Biochemist: The target is the SANT/Myb domain from Hexamita inflata.

Its sequence is: MAVQLRFATRADDTAVFTNDRELCSQVNEHLATHGQKFFWTSLQALMPSKTVKQLREYYQNSFLRVLYDSQIDVQDKELLREMIESQREASPTDIANQFLEVCQNKNYFRRNIVMYVINMKRK

The starting minibinder is: MSEAERILRAAYSVLVSSGGSPEAIRDFERYIDELSSEDVSEREAVRAAMDFAFYALAVVFRALRERSQ

Co-folded model of the target and the binder:
Amino acid sequence: MAVQLRFATRADDTAVFTNDRELCSQVNEHLATHGQKFFWTSLQALMPSKTVKQLREYYQNSFLRVLYDSQIDVQDKELLREMIESQREASPTDIANQFLEVCQNKNYFRRNIVMYVINMKRK
Amino acid sequence: MSEAERILRAAYSVLVSSGGSPEAIRDFERYIDELSSEDVSEREAVRAAMDFAFYALAVVFRALRERSQ
């Protein structure tokens, strides 16, 4: 807990992080704008117990979560329910992708939507 | 040595050898000390260490790119 604020006070020539959100945003912006082809293998060398696939999956499914809203609006839950019922044959990922295209003005995390669809289809 | 400490030391080594600013290095050193002294679960410590390694590497790659200009 005390850890998440330590970098907030350093404003020099390096990345300055005030919390986990700013940390994630800096990493995400770096990867999006610079296309570092060695980033994942360099990261894996720091964590030899993990594979590159595990690190990419952690990035996409966990690391980026802080940049998104965790709650789904009631209206959007209704829409998602209707999409699930009308597309019983579609995969949870396909349904989630379509839902996110409809809700582009919302800040939903894809993994959360996929899991919500999976859970709704179980019951 | 815990998995979290191994990850943090590896990230620290890269920062020191590859272009972290003195301020970022001192912040990272304090972070390591505080994480080691806090009463957190191993799972929580590993997640924090992984998050820190991600951004430490991004800082290093940014610094390396800036020097190549």

All the structures and outcomes we discuss are computed predictions rather than measurements.

The first step is Ala53Val in the binder. What does that alanine touch, and what happens?

Structural biologist: Ala53, on helix 3, only grazes the target's Leu43, Leu46 and Met47. Valine gives a predicted loss, and the binder can no longer be placed reliably on the target. There may be too little room for a branched side chain. The starting design remains the running best.

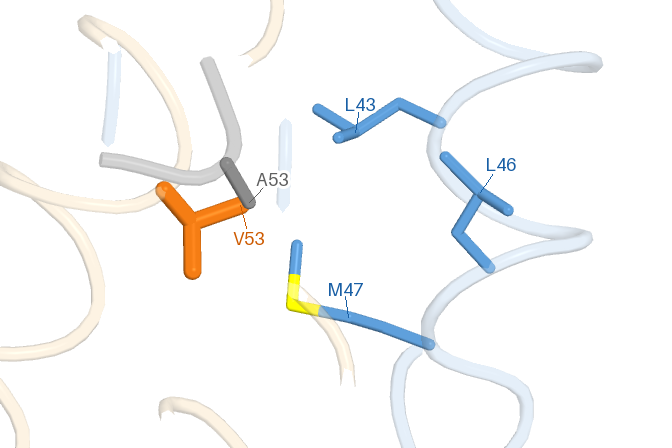
Ala53Val beside target Leu43, Leu46 and Met47, with the old side chain in gray, the new one in orange and target residues in blue. Each close-up shows one of several predicted models, with close polar atoms joined by dashes; the text counts only contacts that most of the models share.

Biochemist: What about Ala10Met, on helix 1?

Structural biologist: Ala10 rests against the target's Leu46. This is also a predicted loss, with no trustworthy pose to inspect. Perhaps a methyl group lets the helix lie close where a long methionine cannot. Alanine stays.

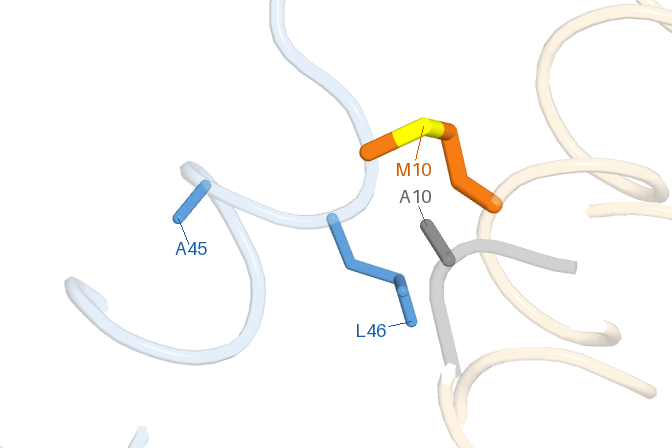
Ala10Met with target Ala45 and Leu46.

Biochemist: How does Ala58Tyr fare?

Structural biologist: Ala58, on helix 3, sits against the target's Val27. The mutation brings a predicted gain and becomes the running best. Tyrosine keeps that contact, reaches target Gln26 and His30, and hydrogen-bonds to Gln26. The pose shifts, so binder Tyr55 meets target Phe63 while binder Phe52 leaves target Phe7. The ring probably covers surface that alanine leaves bare, and its hydroxyl suits a partly polar patch.

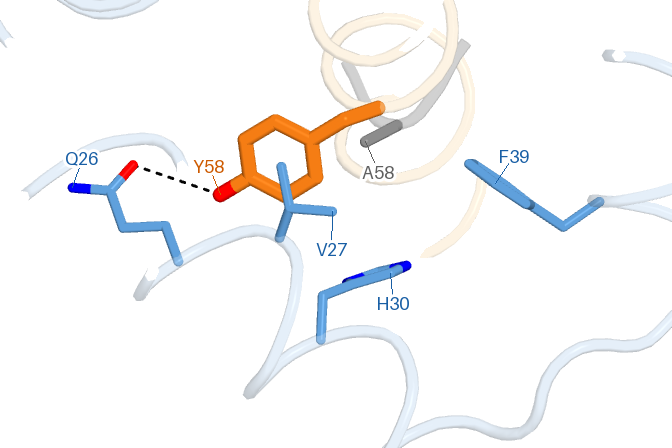
Ala58Tyr with target Gln26, Val27, His30 and Phe39.

Biochemist: With that tyrosine carried forward, what does Ser18Thr do?

Structural biologist: Ser18 lies in a binder loop and has no lasting contact with the target. The predicted loss is large, and the binding pose becomes uncertain. Contacts don't explain it, though threonine's branch might restrict the loop's shape. Serine is kept.

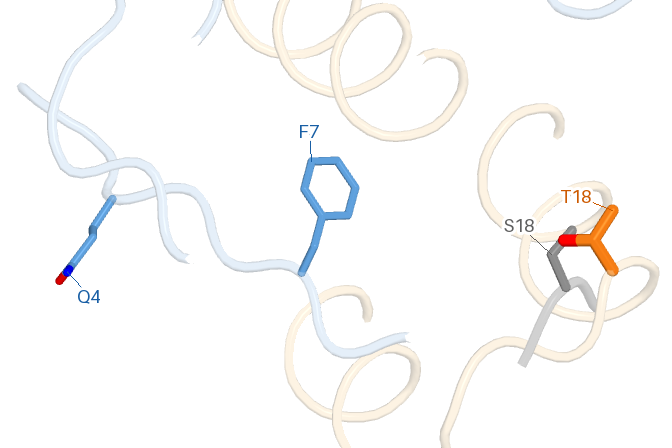
Ser18Thr with target Gln4 and Phe7.

Biochemist: And Glu3Pro, near the start of helix 1?

Structural biologist: Glu3 hydrogen-bonds to the target's Ser49 and forms a salt bridge with its Lys50. Proline causes a large predicted loss, leaving no dependable pose. Its side chain can make neither interaction and may also disturb the helix, either of which could account for the result. Glutamate stays.

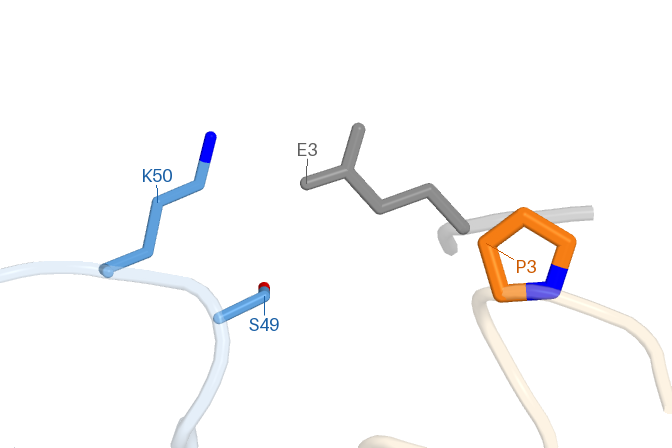
Glu3Pro with target Ser49 and Lys50.

Biochemist: What happens at the other end of the binder, with Arg67Gln?

Structural biologist: Arg67, on helix 3, doesn't consistently touch the target. The prediction is a loss, with the binder's placement unresolved, so arginine remains. The mutation removes a positive charge, but no interface contact accounts for the outcome.

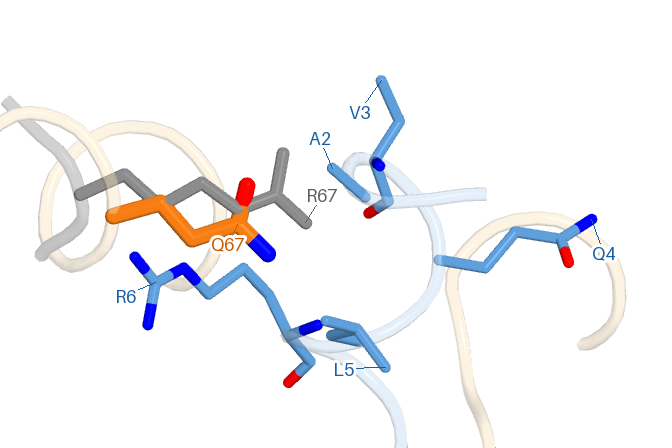
Arg67Gln laid onto the earlier design's pose, with target Ala2 through Arg6.

Biochemist: The next step is Leu57Tyr. Where does that leucine sit?

Structural biologist: It is on helix 3, nestled against the target's Phe39, Ser42 and Leu43. A large predicted loss follows, and no convincing complex emerges. I infer that leucine matches this mostly hydrophobic spot in size and character, whereas tyrosine brings a bulky ring and a polar tip. The running best is unchanged.

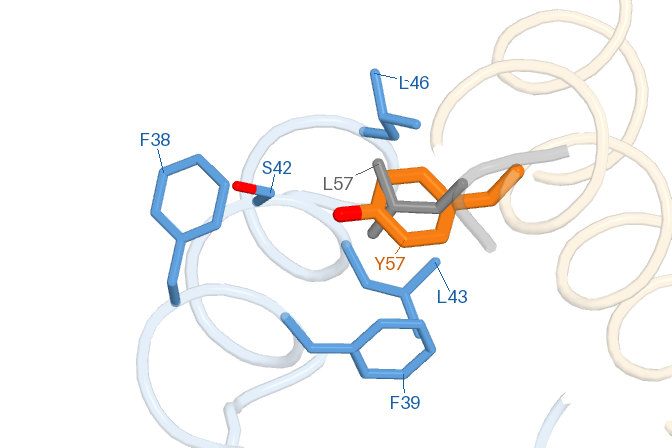
Leu57Tyr with target Phe38, Phe39, Ser42, Leu43 and Leu46.

Biochemist: What comes of Ser21Lys?

Structural biologist: Ser21 is a loop residue with no regular partner on the target. Lysine registers a predicted loss and is dropped. The pose is unreliable, and the contacts offer no reason for the change.

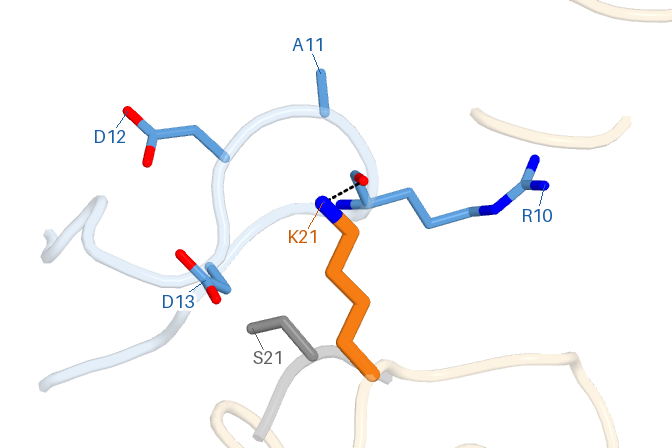
Ser21Lys with target Arg10, Ala11, Asp12 and Asp13.

Biochemist: And Tyr55Lys, on helix 3?

Structural biologist: Tyr55 lies against the target's Val16, Leu23, Cys24, Val27 and Phe63, and hydrogen-bonds to the backbone of its Asp20. Here the prediction is a gain, so Lys55 joins Tyr58 in the running best. Lysine touches target Phe17, Leu23 and Phe63 and forms a salt bridge with Asp20. As the binder shifts, its Tyr58 picks up target Leu23, and its Arg47 stops packing against the target's own Tyr58. Lysine probably suits the site because its hydrocarbon stem can lie along hydrophobic residues while its charged tip reaches the acid.

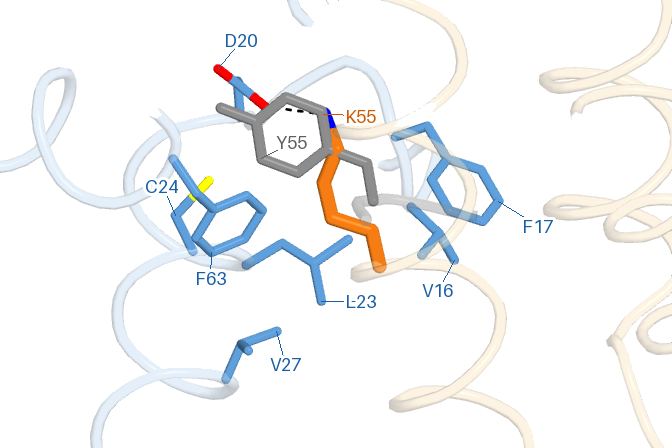
Tyr55Lys with target Val16, Phe17, Asp20, Leu23, Cys24, Val27 and Phe63.

Biochemist: Next door there is Phe54Leu. How does it compare?

Structural biologist: Phe54 occupies a largely aromatic pocket formed by the target's Phe39, Trp40, Leu43, Tyr58, Tyr59 and Phe63. Leucine yields a predicted loss. In a shifted pose, it keeps Phe39, Tyr59 and Phe63 and adds Leu23, but gives up Trp40, Leu43 and Tyr58.

Elsewhere, binder Lys55 leaves target Phe63, binder Arg62 loses its hydrogen bond to target Gln26, and binder Arg47 trades a backbone hydrogen bond to target Tyr58 for packing. Target Arg10 gains a salt bridge with binder Glu66 but comes close to the like-charged Arg62. Leucine's shape may seat the helix less well, so phenylalanine stays at this step.

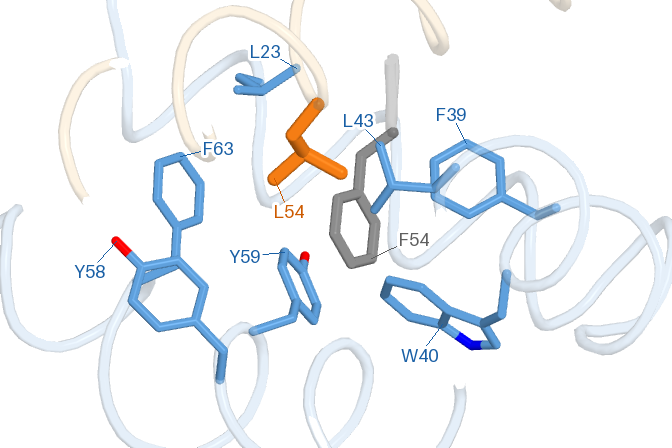
Phe54Leu with target Leu23, Phe39, Trp40, Leu43, Tyr58, Tyr59 and Phe63.

Biochemist: Back at position 57, what does Leu57Gln do?

Structural biologist: It replaces the leucine lying against target Phe39, Ser42 and Leu43, and the result is a predicted loss. Glutamine touches the same residues, and binder Leu15, Ala24 and Tyr31 gain contacts with target Thr9, Phe7 and Leu5, respectively. However, binder Lys55 parts from target Phe63, and binder Arg62 loses its hydrogen bond to target Gln26. Burying a polar amide in this greasy spot is probably costly even when the neighbors stay the same. Leucine is retained.

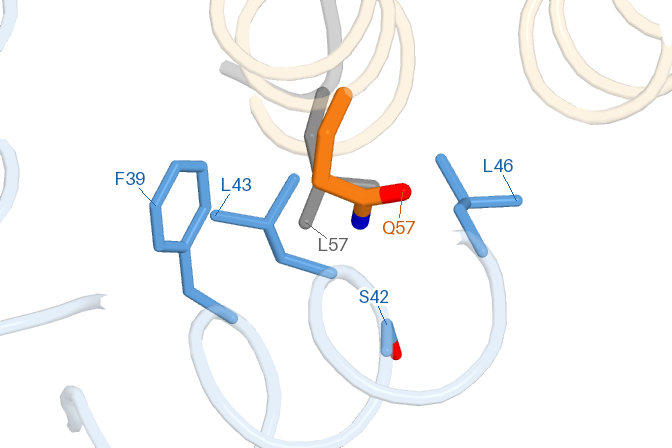
Leu57Gln with target Phe39, Ser42, Leu43 and Leu46.

Biochemist: How about Leu15Val, on helix 1?

Structural biologist: Leu15 leans on the target's Phe17. Valine produces a large predicted loss, without a credible pose. It may be too short to reach the ring, and it is generally less favorable in helices. Leucine stays here too.

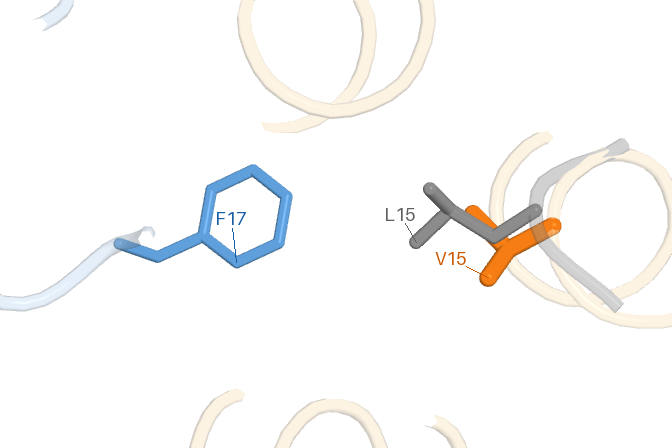
Leu15Val laid onto the earlier design's pose, with target Phe17.

Biochemist: What is the outcome for Ala56Val?

Structural biologist: Ala56, on helix 3, just brushes that same target Phe17. The predicted loss is large, and the binder has no well-defined placement. The space may accept little more than a methyl group, so the mutation is left behind.

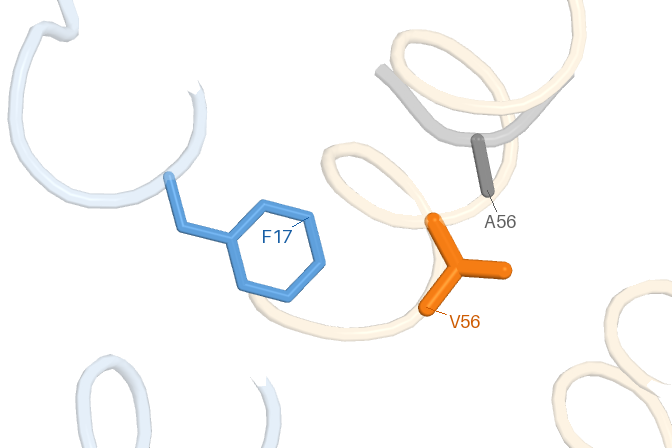
Ala56Val with target Phe17.

Biochemist: And Ala56Gln, at the same position?

Structural biologist: Starting again from alanine's light touch on target Phe17, glutamine also gives a large predicted loss and an uncertain pose. A branched hydrophobic residue and a flexible polar one fare alike, which suggests that size is the problem. The running best keeps Ala56.

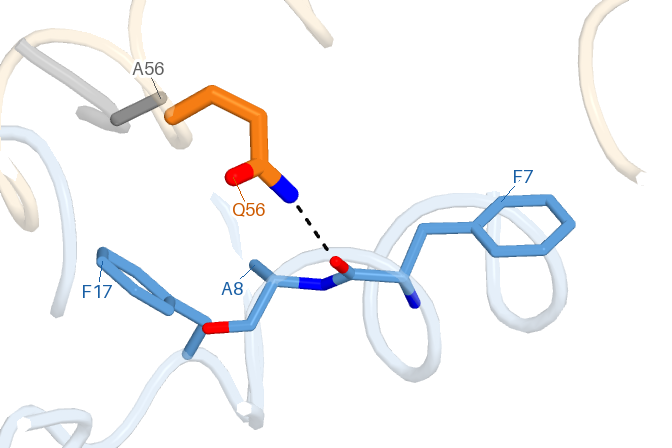
Ala56Gln with target Phe7, Ala8 and Phe17.

Biochemist: Further along helix 3, what does Arg62Ala change?

Structural biologist: Arg62 hydrogen-bonds to the target's Gln26. Trimming it to alanine leads to a large predicted loss, and no pose can be trusted. Alanine has neither the reach nor the donor groups for that bond, which plausibly contributes. Arginine remains.

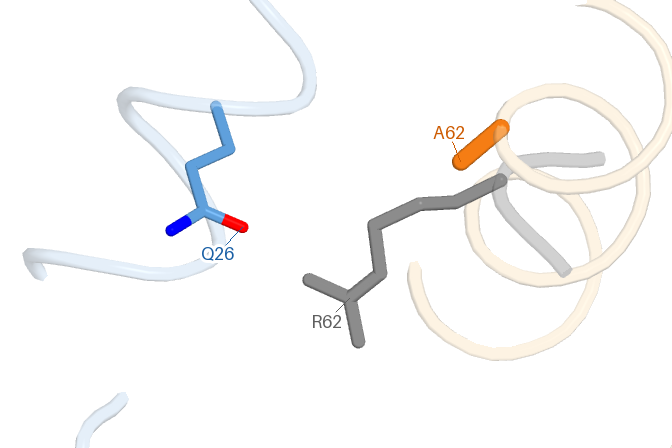
Arg62Ala laid onto the earlier design's pose, with target Gln26.

Biochemist: On helix 2, how does Ala24Glu do?

Structural biologist: Ala24 sits against the target's Phe17. Glutamate is a large predicted loss and is not kept. With the complex poorly defined, I can only infer that a longer, charged side chain fits badly against the hydrophobic ring.

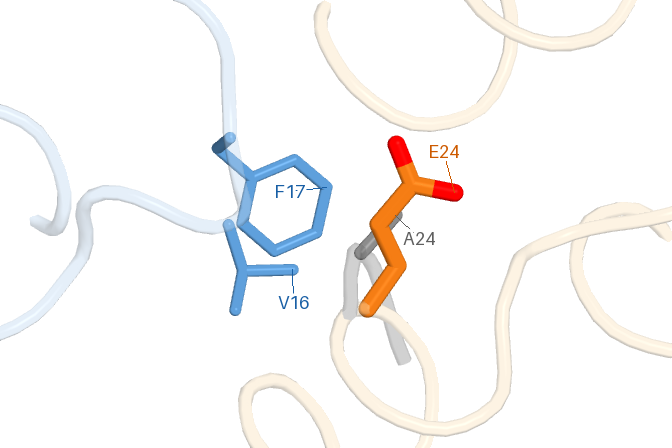
Ala24Glu with target Val16 and Phe17.

Biochemist: And Asp27Thr, a turn further on?

Structural biologist: Asp27 makes no persistent contact with the target. The step ends in a large predicted loss, with no clear binding arrangement. The contacts don't reveal why, although threonine might unsettle helix 2. Aspartate stays.

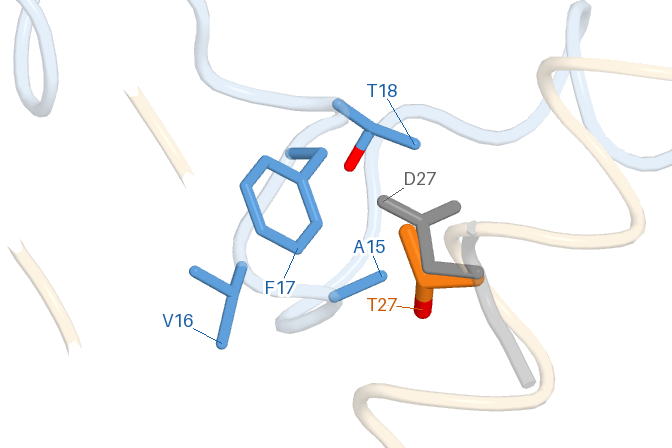
Asp27Thr laid onto the earlier design's pose, with target Ala15, Val16, Phe17 and Thr18.

Biochemist: Returning to position 55, what about Lys55Thr?

Structural biologist: Lys55 lies along target Phe17, Leu23 and Phe63 and pairs with Asp20. Threonine brings a large predicted loss and leaves the pose in doubt. It is short and uncharged, so the result fits the idea that this site rewards reach, as tyrosine and lysine both offer, and preferably a positive tip. Lysine is kept.

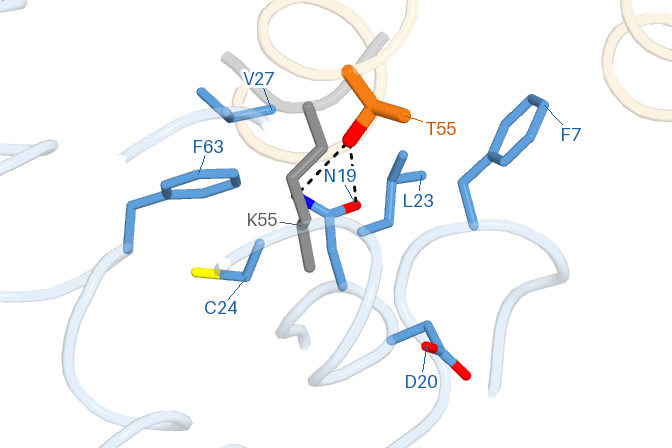
Lys55Thr with target residues including Asp20, Leu23 and Phe63.

Biochemist: And at position 54, Phe54Ile?

Structural biologist: Phe54 still contacts target Phe39, Trp40, Leu43, Tyr58, Tyr59 and Phe63. Isoleucine delivers a predicted gain and enters the running best. The pose shifts, and the new side chain rests against target Leu43, Tyr58 and Phe63. That narrower set of contacts doesn't itself explain the gain. Since leucine is the same size and gives a predicted loss, shape probably matters. Isoleucine branches nearer the backbone and keeps target Leu43 and Tyr58, both of which leucine gives up.

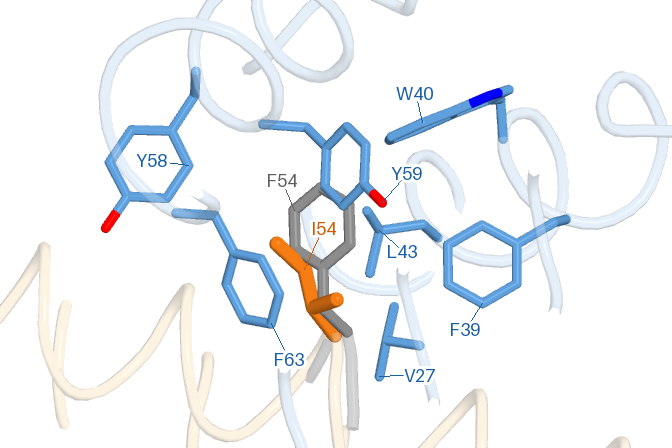
Phe54Ile with target Val27, Phe39, Trp40, Leu43, Tyr58, Tyr59 and Phe63.

Biochemist: Which design comes out best overall?

Structural biologist: The one carrying Ala58Tyr, Tyr55Lys and Phe54Ile. It shows a large predicted gain over the start, and its interface is modelled with confidence.

Its sequence is: MSEAERILRAAYSVLVSSGGSPEAIRDFERYIDELSSEDVSEREAVRAAMDFAIKALYVVFRALRERSQ

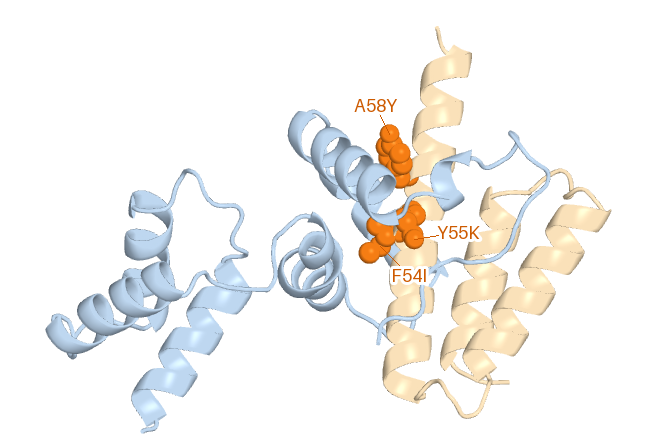
The whole final complex, with the target in pale blue, the binder in pale orange and the side chains that differ from the start as orange spheres.

Biochemist: So what does this target want from a binder?

Structural biologist: The predictions favor an interface carried by helix 3, with a hydrophobic center and polar edges. At binder position 54 they favor isoleucine, against target Leu43, Tyr58 and Phe63, and at 57 leucine, against target Phe39, Ser42 and Leu43. Position 55 does best with a long, positive side chain that reaches target Asp20, and 58 with a ring spanning target Leu23, Gln26, Val27 and His30. In the final model, the hydrogen bond to target Gln26 comes from binder Arg62, where a long donor seems worth keeping.

Binder Met50, Asp51, Phe52, Phe61 and Arg65 extend that face, though no mutation tests them. On helix 1, the predictions favor a small residue at 10 beside target Leu46, and glutamate at 3 paired with target Lys50. Helix 2 adds an untested salt bridge from Glu23 to target Arg10.

They disfavor enlarging the binder's alanines at 10, 24, 53 and 56, putting tyrosine or glutamine at 57 or leucine at 54, and shortening Leu15, Lys55 or Arg62. They also favor leaving binder Ser18, Ser21, Asp27 and Arg67 as they are, since the mutations tried there give predicted losses even with no stable target contact to break.